Nanobody substitutions against glucosamine 6-phosphate N-acetyltransferase

The target was glucosamine 6-phosphate N-acetyltransferase from Aureobasidium pullulans.

Target sequence: MKTKGKEWYHCIVIDDGEKIIGAATMIVDRKFIQNFTTIAHVEEVCISSSHQKQGLGLLLINALNALAMESLGVDKLILNCSEDNVGFYEKCGYERAGVQMRVERKKKK

Starting nanobody (VHH), numbered sequentially along the chain: QVQLQESGGGLVQAGGSLRLSCAASGYSLSYLDMGWYRQAPGKEREFVAAITTSGITEYADSVKGRFTISRDNAKNTVYLQMNSLKPEDTAVYYCAALTPTRRLRRYWGQGTQVTVSS

A model of the two together, with the target as the first chain:
Amino acid sequence: MKTKGKEWYHCIVIDDGEKIIGAATMIVDRKFIQNFTTIAHVEEVCISSSHQKQGLGLLLINALNALAMESLGVDKLILNCSEDNVGFYEKCGYERAGVQMRVERKKKK
Amino acid sequence: QVQLQESGGGLVQAGGSLRLSCAASGYSLSYLDMGWYRQAPGKEREFVAAITTSGITEYADSVKGRFTISRDNAKNTVYLQMNSLKPEDTAVYYCAALTPTRRLRRYWGQGTQVTVSS
Repeated sequence: MKTKGKEWYHCIVIDDGEKIIGAATMIVDRKFIQNFTTIAHVEEVCISSSHQKQGLGLLLINALNALAMESLGVDKLILNCSEDNVGFYEKCGYERAGVQMRVERKKKK
Repeated sequence: QVQLQESGGGLVQAGGSLRLSCAASGYSLSYLDMGWYRQAPGKEREFVAAITTSGITEYADSVKGRFTISRDNAKNTVYLQMNSLKPEDTAVYYCAALTPTRRLRRYWGQGTQVTVSS
């Protein structure tokens, strides 16, 4: 069955039969057409507090990675995470790849 | 729809070993992330172990080093090898599968009883 989702936005959810207990999303960047590289940005990953410690995070990210690389032709997934979560994403097949840099609008007096 | 049938439970003395099996039908195991959970009387169902389609595993802290989850895709079967069993491991053990869709749902087997006597 065809969904009406946006081509650049994708979501996987975990459903316990009554409610959504986990979710992960990604944004697919398609501006690379000239070099044919597709990158997906993994967004906030969440598991309901009542369902944590059930192995669901690993399974959710595995499903998201498979959707991206096997179904959507994504060449690379990237994300930012806290230091506390590095070990988890390394277990999911991610590696440290660089340093996030940012600048924010400053207040003036 | 995936159907799961556990087997291999029984009565075992503390320090012993037992191997549980979970036969899947209606879906190829090669596409399923699988897990084992357990429920003791009066307690909530708790996580024991999981294995992804690519073979990545995760274990509850209470069973690390004693239990091993594995898969045999040719036999469409997942296993839980349980060593160094303790009375605290007494529970009904459930196999679970997640099908590869955008709406993941755990599908459960009927369970197999494991009883560890001291």

All structures here were computed, and every binding outcome is a prediction drawn from them rather than a measurement.

Trial 1. L104W, in the binder's CDR3, was predicted to make binding far weaker than in the starting design. L104 had nestled among the target's strand residues I12 and I14 and helix residues L60 and A63, while its backbone hydrogen-bonded with target V13 and D15. With tryptophan, the binder could not be placed reliably, so there were no new contacts to compare. The large ring was probably too bulky for this site. The starting design remained the running best.

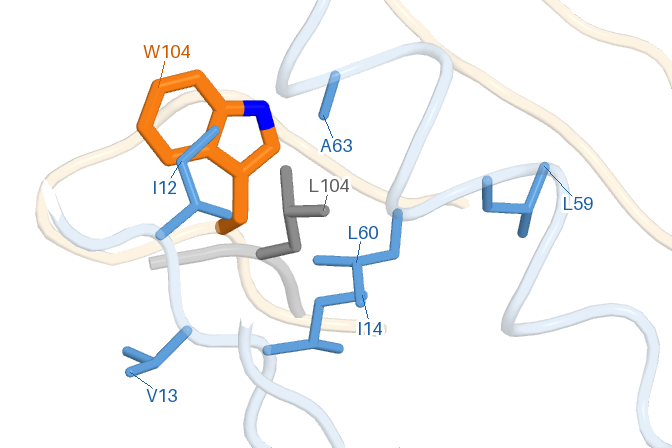
Binder L104W near target I12, I14, L60 and A63, with the old side chain in gray, the new one in orange and target residues in blue. Throughout, dashed lines are the polar contacts of just the one model drawn; the text goes by what most predictions agree on, which may be fewer bonds.

Trial 2. After R102W, in CDR3, the modelled interface was plausibly more stable. The arginine had hydrogen-bonded to target H10 and touched L67. Tryptophan gave up that bond but lay against H10, I12, L64, L67 and L72, and the backbone pairing with target V13 survived. A broad ring probably suited this mostly hydrophobic patch better than a charged chain. R102W joined the running best.

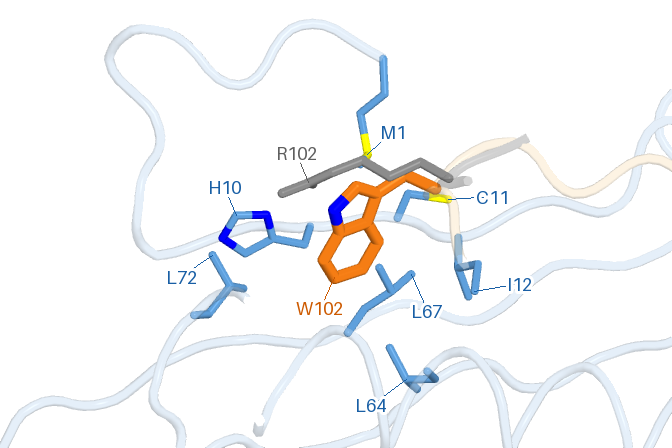
Binder R102W with target H10, I12, L64, L67 and L72.

Trial 3. Here E58G, in CDR2, kept predicted binding about steady. The glutamate had only grazed target G55, L58 and K91, and glycine stayed at the fringe of the last two. Elsewhere, binder Y37 gained contact with target Q54. The acidic side chain apparently contributed little, and the substitution was not carried forward.

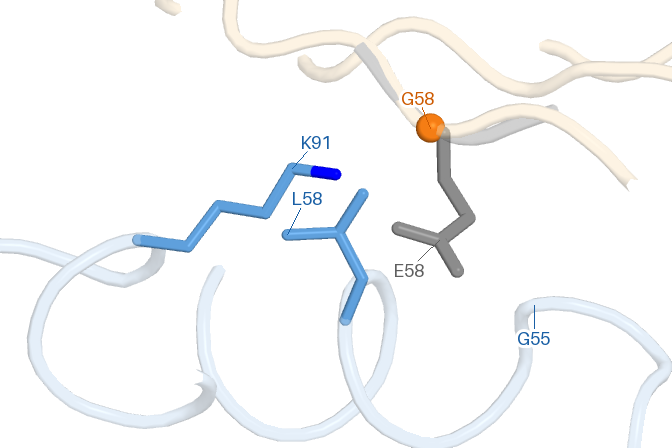
Binder E58G with target G55, L58 and K91.

Trial 4. Against the running best, R106L in CDR3 was predicted to be worse. The arginine had hydrogen-bonded to target Q54 and rested on L56. Leucine made neither contact, although its backbone paired with target D15, and binder F47 lost contact with target K53. A shorter, nonpolar side chain seemed a poor match for the polar loop residues nearby. R106 was retained.

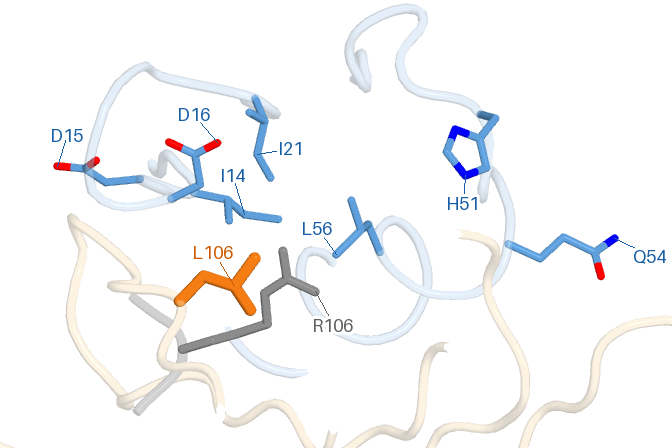
Binder R106L with target D15, D16, Q54 and L56.

Trial 5. The computed verdict on R105Q, in CDR3, was essentially unchanged binding. The arginine had lain against target D15 and formed a salt bridge with it, whereas the neutral glutamine hardly reached it. That charge pair appeared dispensable, perhaps because binder R103 also paired with D15. The running best kept R105.

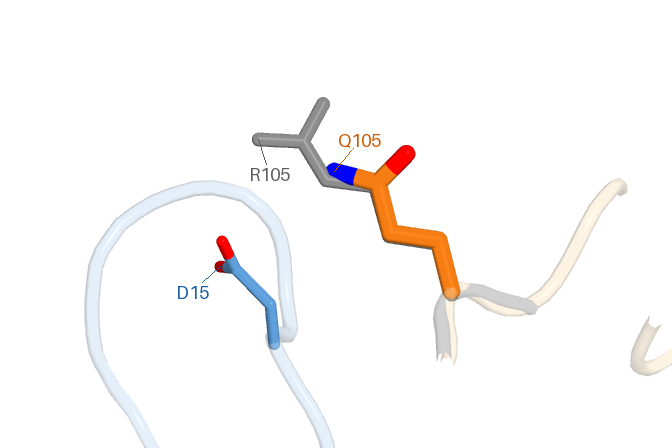
Binder R105Q with target D15.

Trial 6. L98F, in CDR3, was unfavorable for predicted binding to the target. Leucine had contacted target L59, and phenylalanine reached I14 and L56 as well. Binder R106 also gained a backbone bond with target D15. However, binder W102 lost its packing against target H10, I12 and L64. The larger ring may have shifted CDR3, gaining contact locally at the expense of a more valuable patch. L98 stayed.

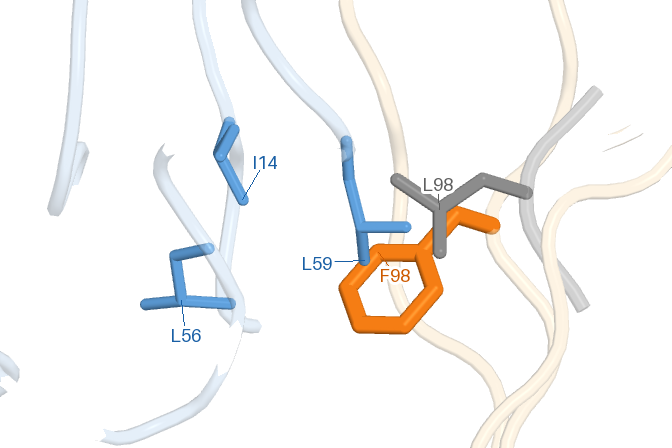
Binder L98F with target I14, L56 and L59.

Trial 7. On this prediction, L104R in CDR3 would make binding far weaker. The leucine had packed among target I12, I14, L60 and A63 and paired its backbone with V13 and D15. With arginine, as with tryptophan, no dependable bound arrangement emerged. Burying a charge among nonpolar residues would be costly, and the two results together suggested a site that needed a compact hydrophobic side chain. L104 stayed.

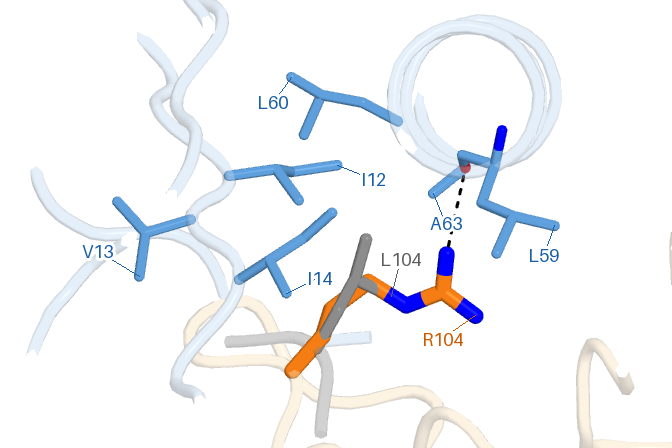
Binder L104R with target I12, I14, L60 and A63.

Trial 8. With D33E, in CDR1, the predicted interface was plausibly more stable. Aspartate had touched target L59 and hydrogen-bonded to N62. Glutamate kept both contacts, packed against N62 and A63, and added a hydrogen bond to the A63 backbone. Its extra methylene probably gave it better reach along the helix. Binder S54 also gained a bond to target N62, while binder R106 exchanged its contacts with target Q54 and L56 for backbone pairing with D15. D33E was carried forward alongside R102W.

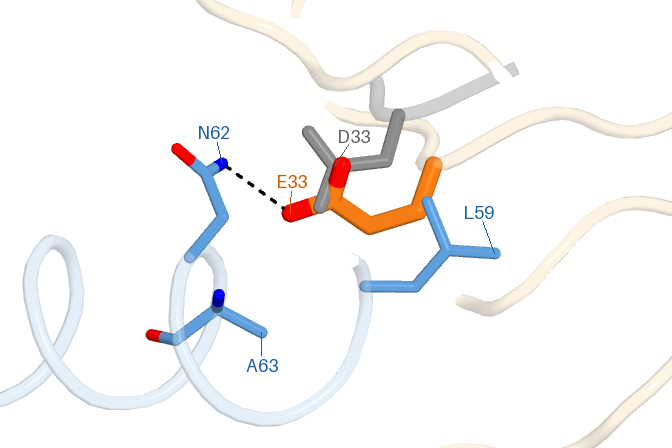
Binder D33E with target L59, N62 and A63.

Trial 9. T57I, in CDR2, left predicted binding about level. Both residues hydrogen-bonded to target K91 through the binder's backbone, which likely explained why the side chain mattered little. Neighboring binder I56 picked up a contact with target C92, without a clear benefit. The running best kept T57.

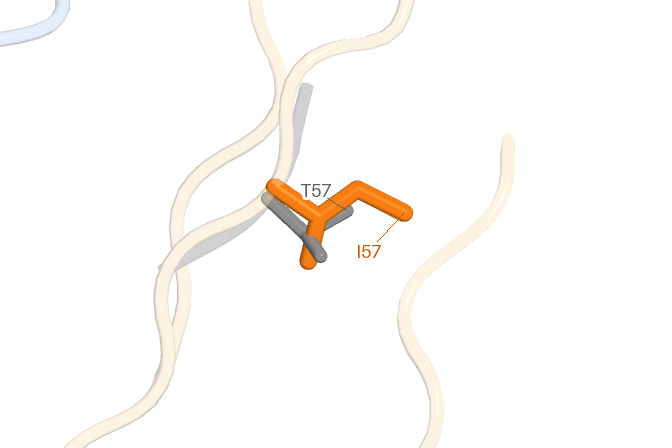
Binder T57I, with no target residue near enough to be drawn.

Trial 10. Compared with the running best, T52I in CDR2 came out far worse in the prediction. Isoleucine lay against target L58 and N62 just as threonine had, but the surroundings changed. Binder E33 lost its bond to the target A63 backbone, binder S54 lost its bond to N62, and binder A50 lost contact with L59. The only gain was a contact between binder W102 and target C11. Replacing the hydroxyl with a larger nonpolar group may have disturbed how CDR1 and CDR2 sat on the helix. T52 was retained.

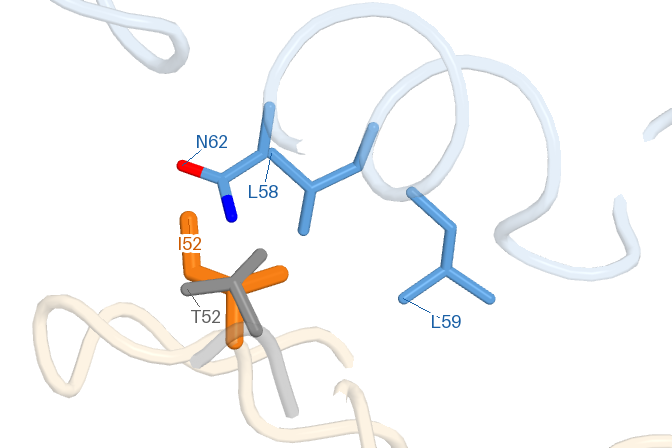
Binder T52I with target L58, L59 and N62.

Trial 11. For W102L, in CDR3, the predicted verdict was greatly reduced binding. Leucine preserved the backbone pairing with target V13 and the contacts with I12 and L67, but missed H10, L64 and L72, which tryptophan had covered. Hydrophobic character alone was apparently not enough, and the breadth of the ring seemed to matter. W102 stayed.

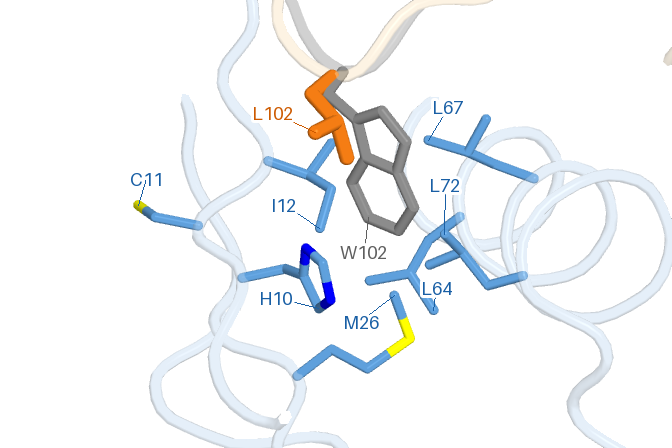
Binder W102L with target H10, I12, L64, L67 and L72.

Trial 12. S54P, in CDR2, had an unfavorable effect on computed binding. Serine had hydrogen-bonded to target N62, whereas proline, with neither a hydroxyl nor a backbone NH, merely rested against it. Binder R106 regained its bond to target Q54, but that did not compensate. The lost bond to N62, and possibly a stiffer loop, could account for the decline. S54 stayed.

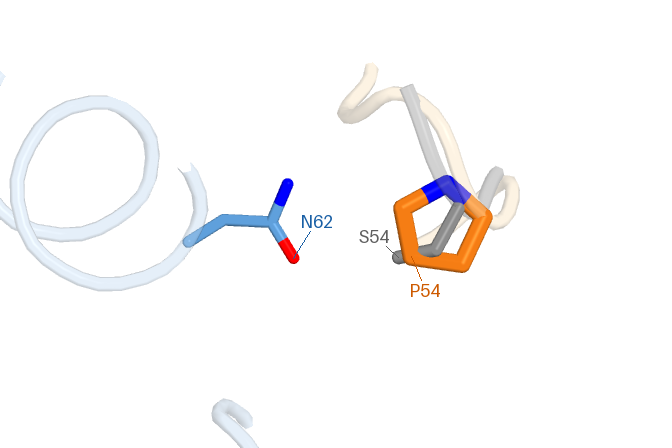
Binder S54P with target N62.

Trial 13. On this prediction, T101G in CDR3 would make binding stronger. Threonine and glycine both had only marginal contact with target I12 and L67, so the contacts did not explain the gain. Glycine's backbone freedom may have helped the loop settle next to binder W102, but this was conjecture. T101G joined R102W and D33E in the running best.

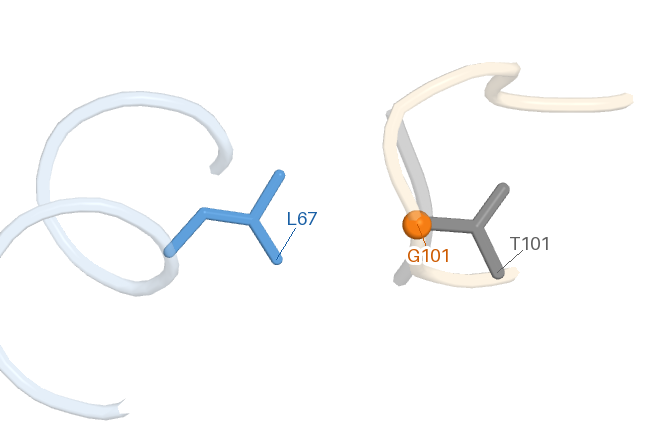
Binder T101G with target L67.

Trial 14. After E33I, in CDR1, the modelled interface was plausibly less stable. Isoleucine kept the contact with target L59 but lost the packing against N62 and the hydrogen bonds to N62 and the A63 backbone. Elsewhere, binder T53 lost its bond to target N62, binder T52 its contact with L58, and binder F47 its contact with K53. Together with trial 8, this suggested that the position needed both reach and a polar tip. E33 was retained.

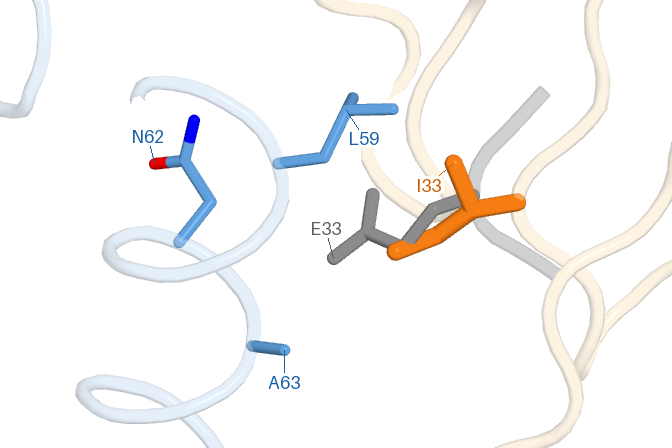
Binder E33I with target L59, N62 and A63.

Trial 15. Here I51K, in CDR2, made little difference to predicted binding. Both side chains only brushed target L59, so the new charge probably lay away from the interface. Binder E33 lost its bond to the target A63 backbone with no evident penalty, suggesting that this bond was not decisive by itself. The running best kept I51.

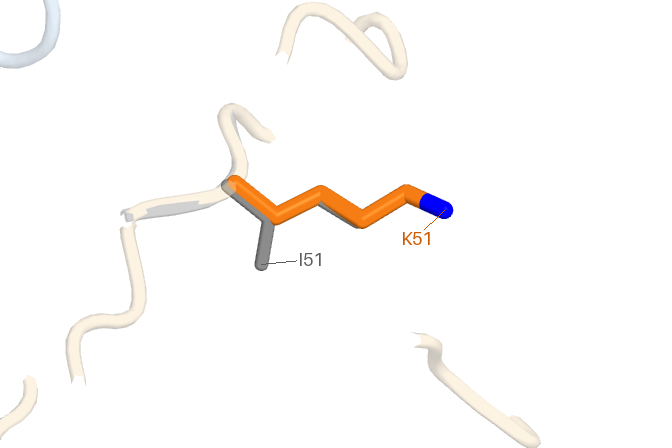
Binder I51K, with no target residue close enough to be shown.

Trial 16. R106Y, in CDR3, was computed to be worse than the running best. By this stage the arginine lay against target D16 and formed a salt bridge with it. Tyrosine kept the backbone pairing with D15 and contacted target I14, D16, I21 and L56, but could not form that bridge. Binder E58 gained a salt bridge with target K91, while binder E33 lost its packing on N62 and its bond to A63, and binder L98 lost contact with I14. As with leucine, the loss of a long, charged side chain may have outweighed the new contacts. R106 stayed.

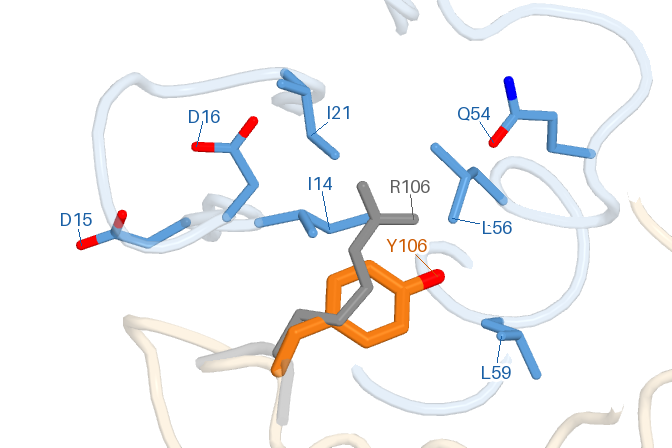
Binder R106Y with target I14, D15, D16, I21 and L56.

The best design overall was that of trial 13, carrying D33E+T101G+R102W. It was predicted to bind far better than the starting nanobody, and its interface was modelled with confidence.

Final sequence: QVQLQESGGGLVQAGGSLRLSCAASGYSLSYLEMGWYRQAPGKEREFVAAITTSGITEYADSVKGRFTISRDNAKNTVYLQMNSLKPEDTAVYYCAALTPGWRLRRYWGQGTQVTVSS

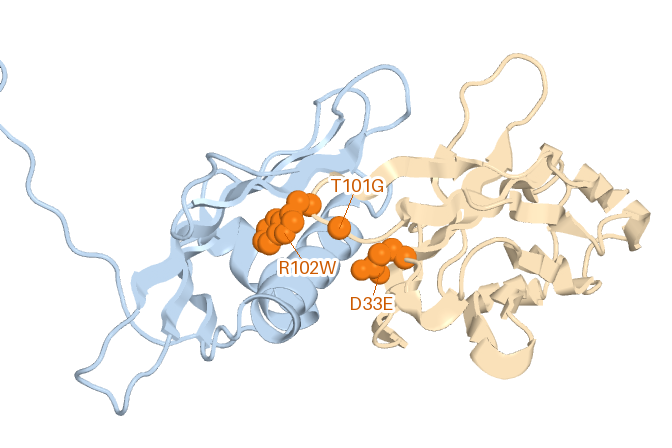
The whole final complex, with the target in pale blue, the binder in pale orange and side chains that differ from the start as orange spheres.

The predictions favored a binder whose CDR3 backbone paired with the target strand at V13 and D15 and supplied two differently sized hydrophobic side chains. Binder position 104 needed a compact one, leucine, among target I12, I14, L60 and A63. Position 102 did best with broad tryptophan across target H10, I12, L64, L67 and L72, with glycine preferred beside it at 101. Arginine was favored at 106, near target D16, and leucine at 98, against target I14 and L59.

Along the target helix, the predictions favored polar side chains around N62: glutamate at binder position 33, threonine at 52 and serine at 54. Binder Y37 and F47 against the target's K53 to G55 loop, T53 at N62, I56 at L58 and K91, and R103 at D15 also formed part of the interface but were not varied. Binder positions 51, 57, 58 and 105 each tolerated the one substitution tried. The changes to avoid, on these predictions, were extra bulk or charge at 104, a smaller side chain at 102, a ring at 98, and loss of the polar or charged groups at 33, 52, 54 and 106.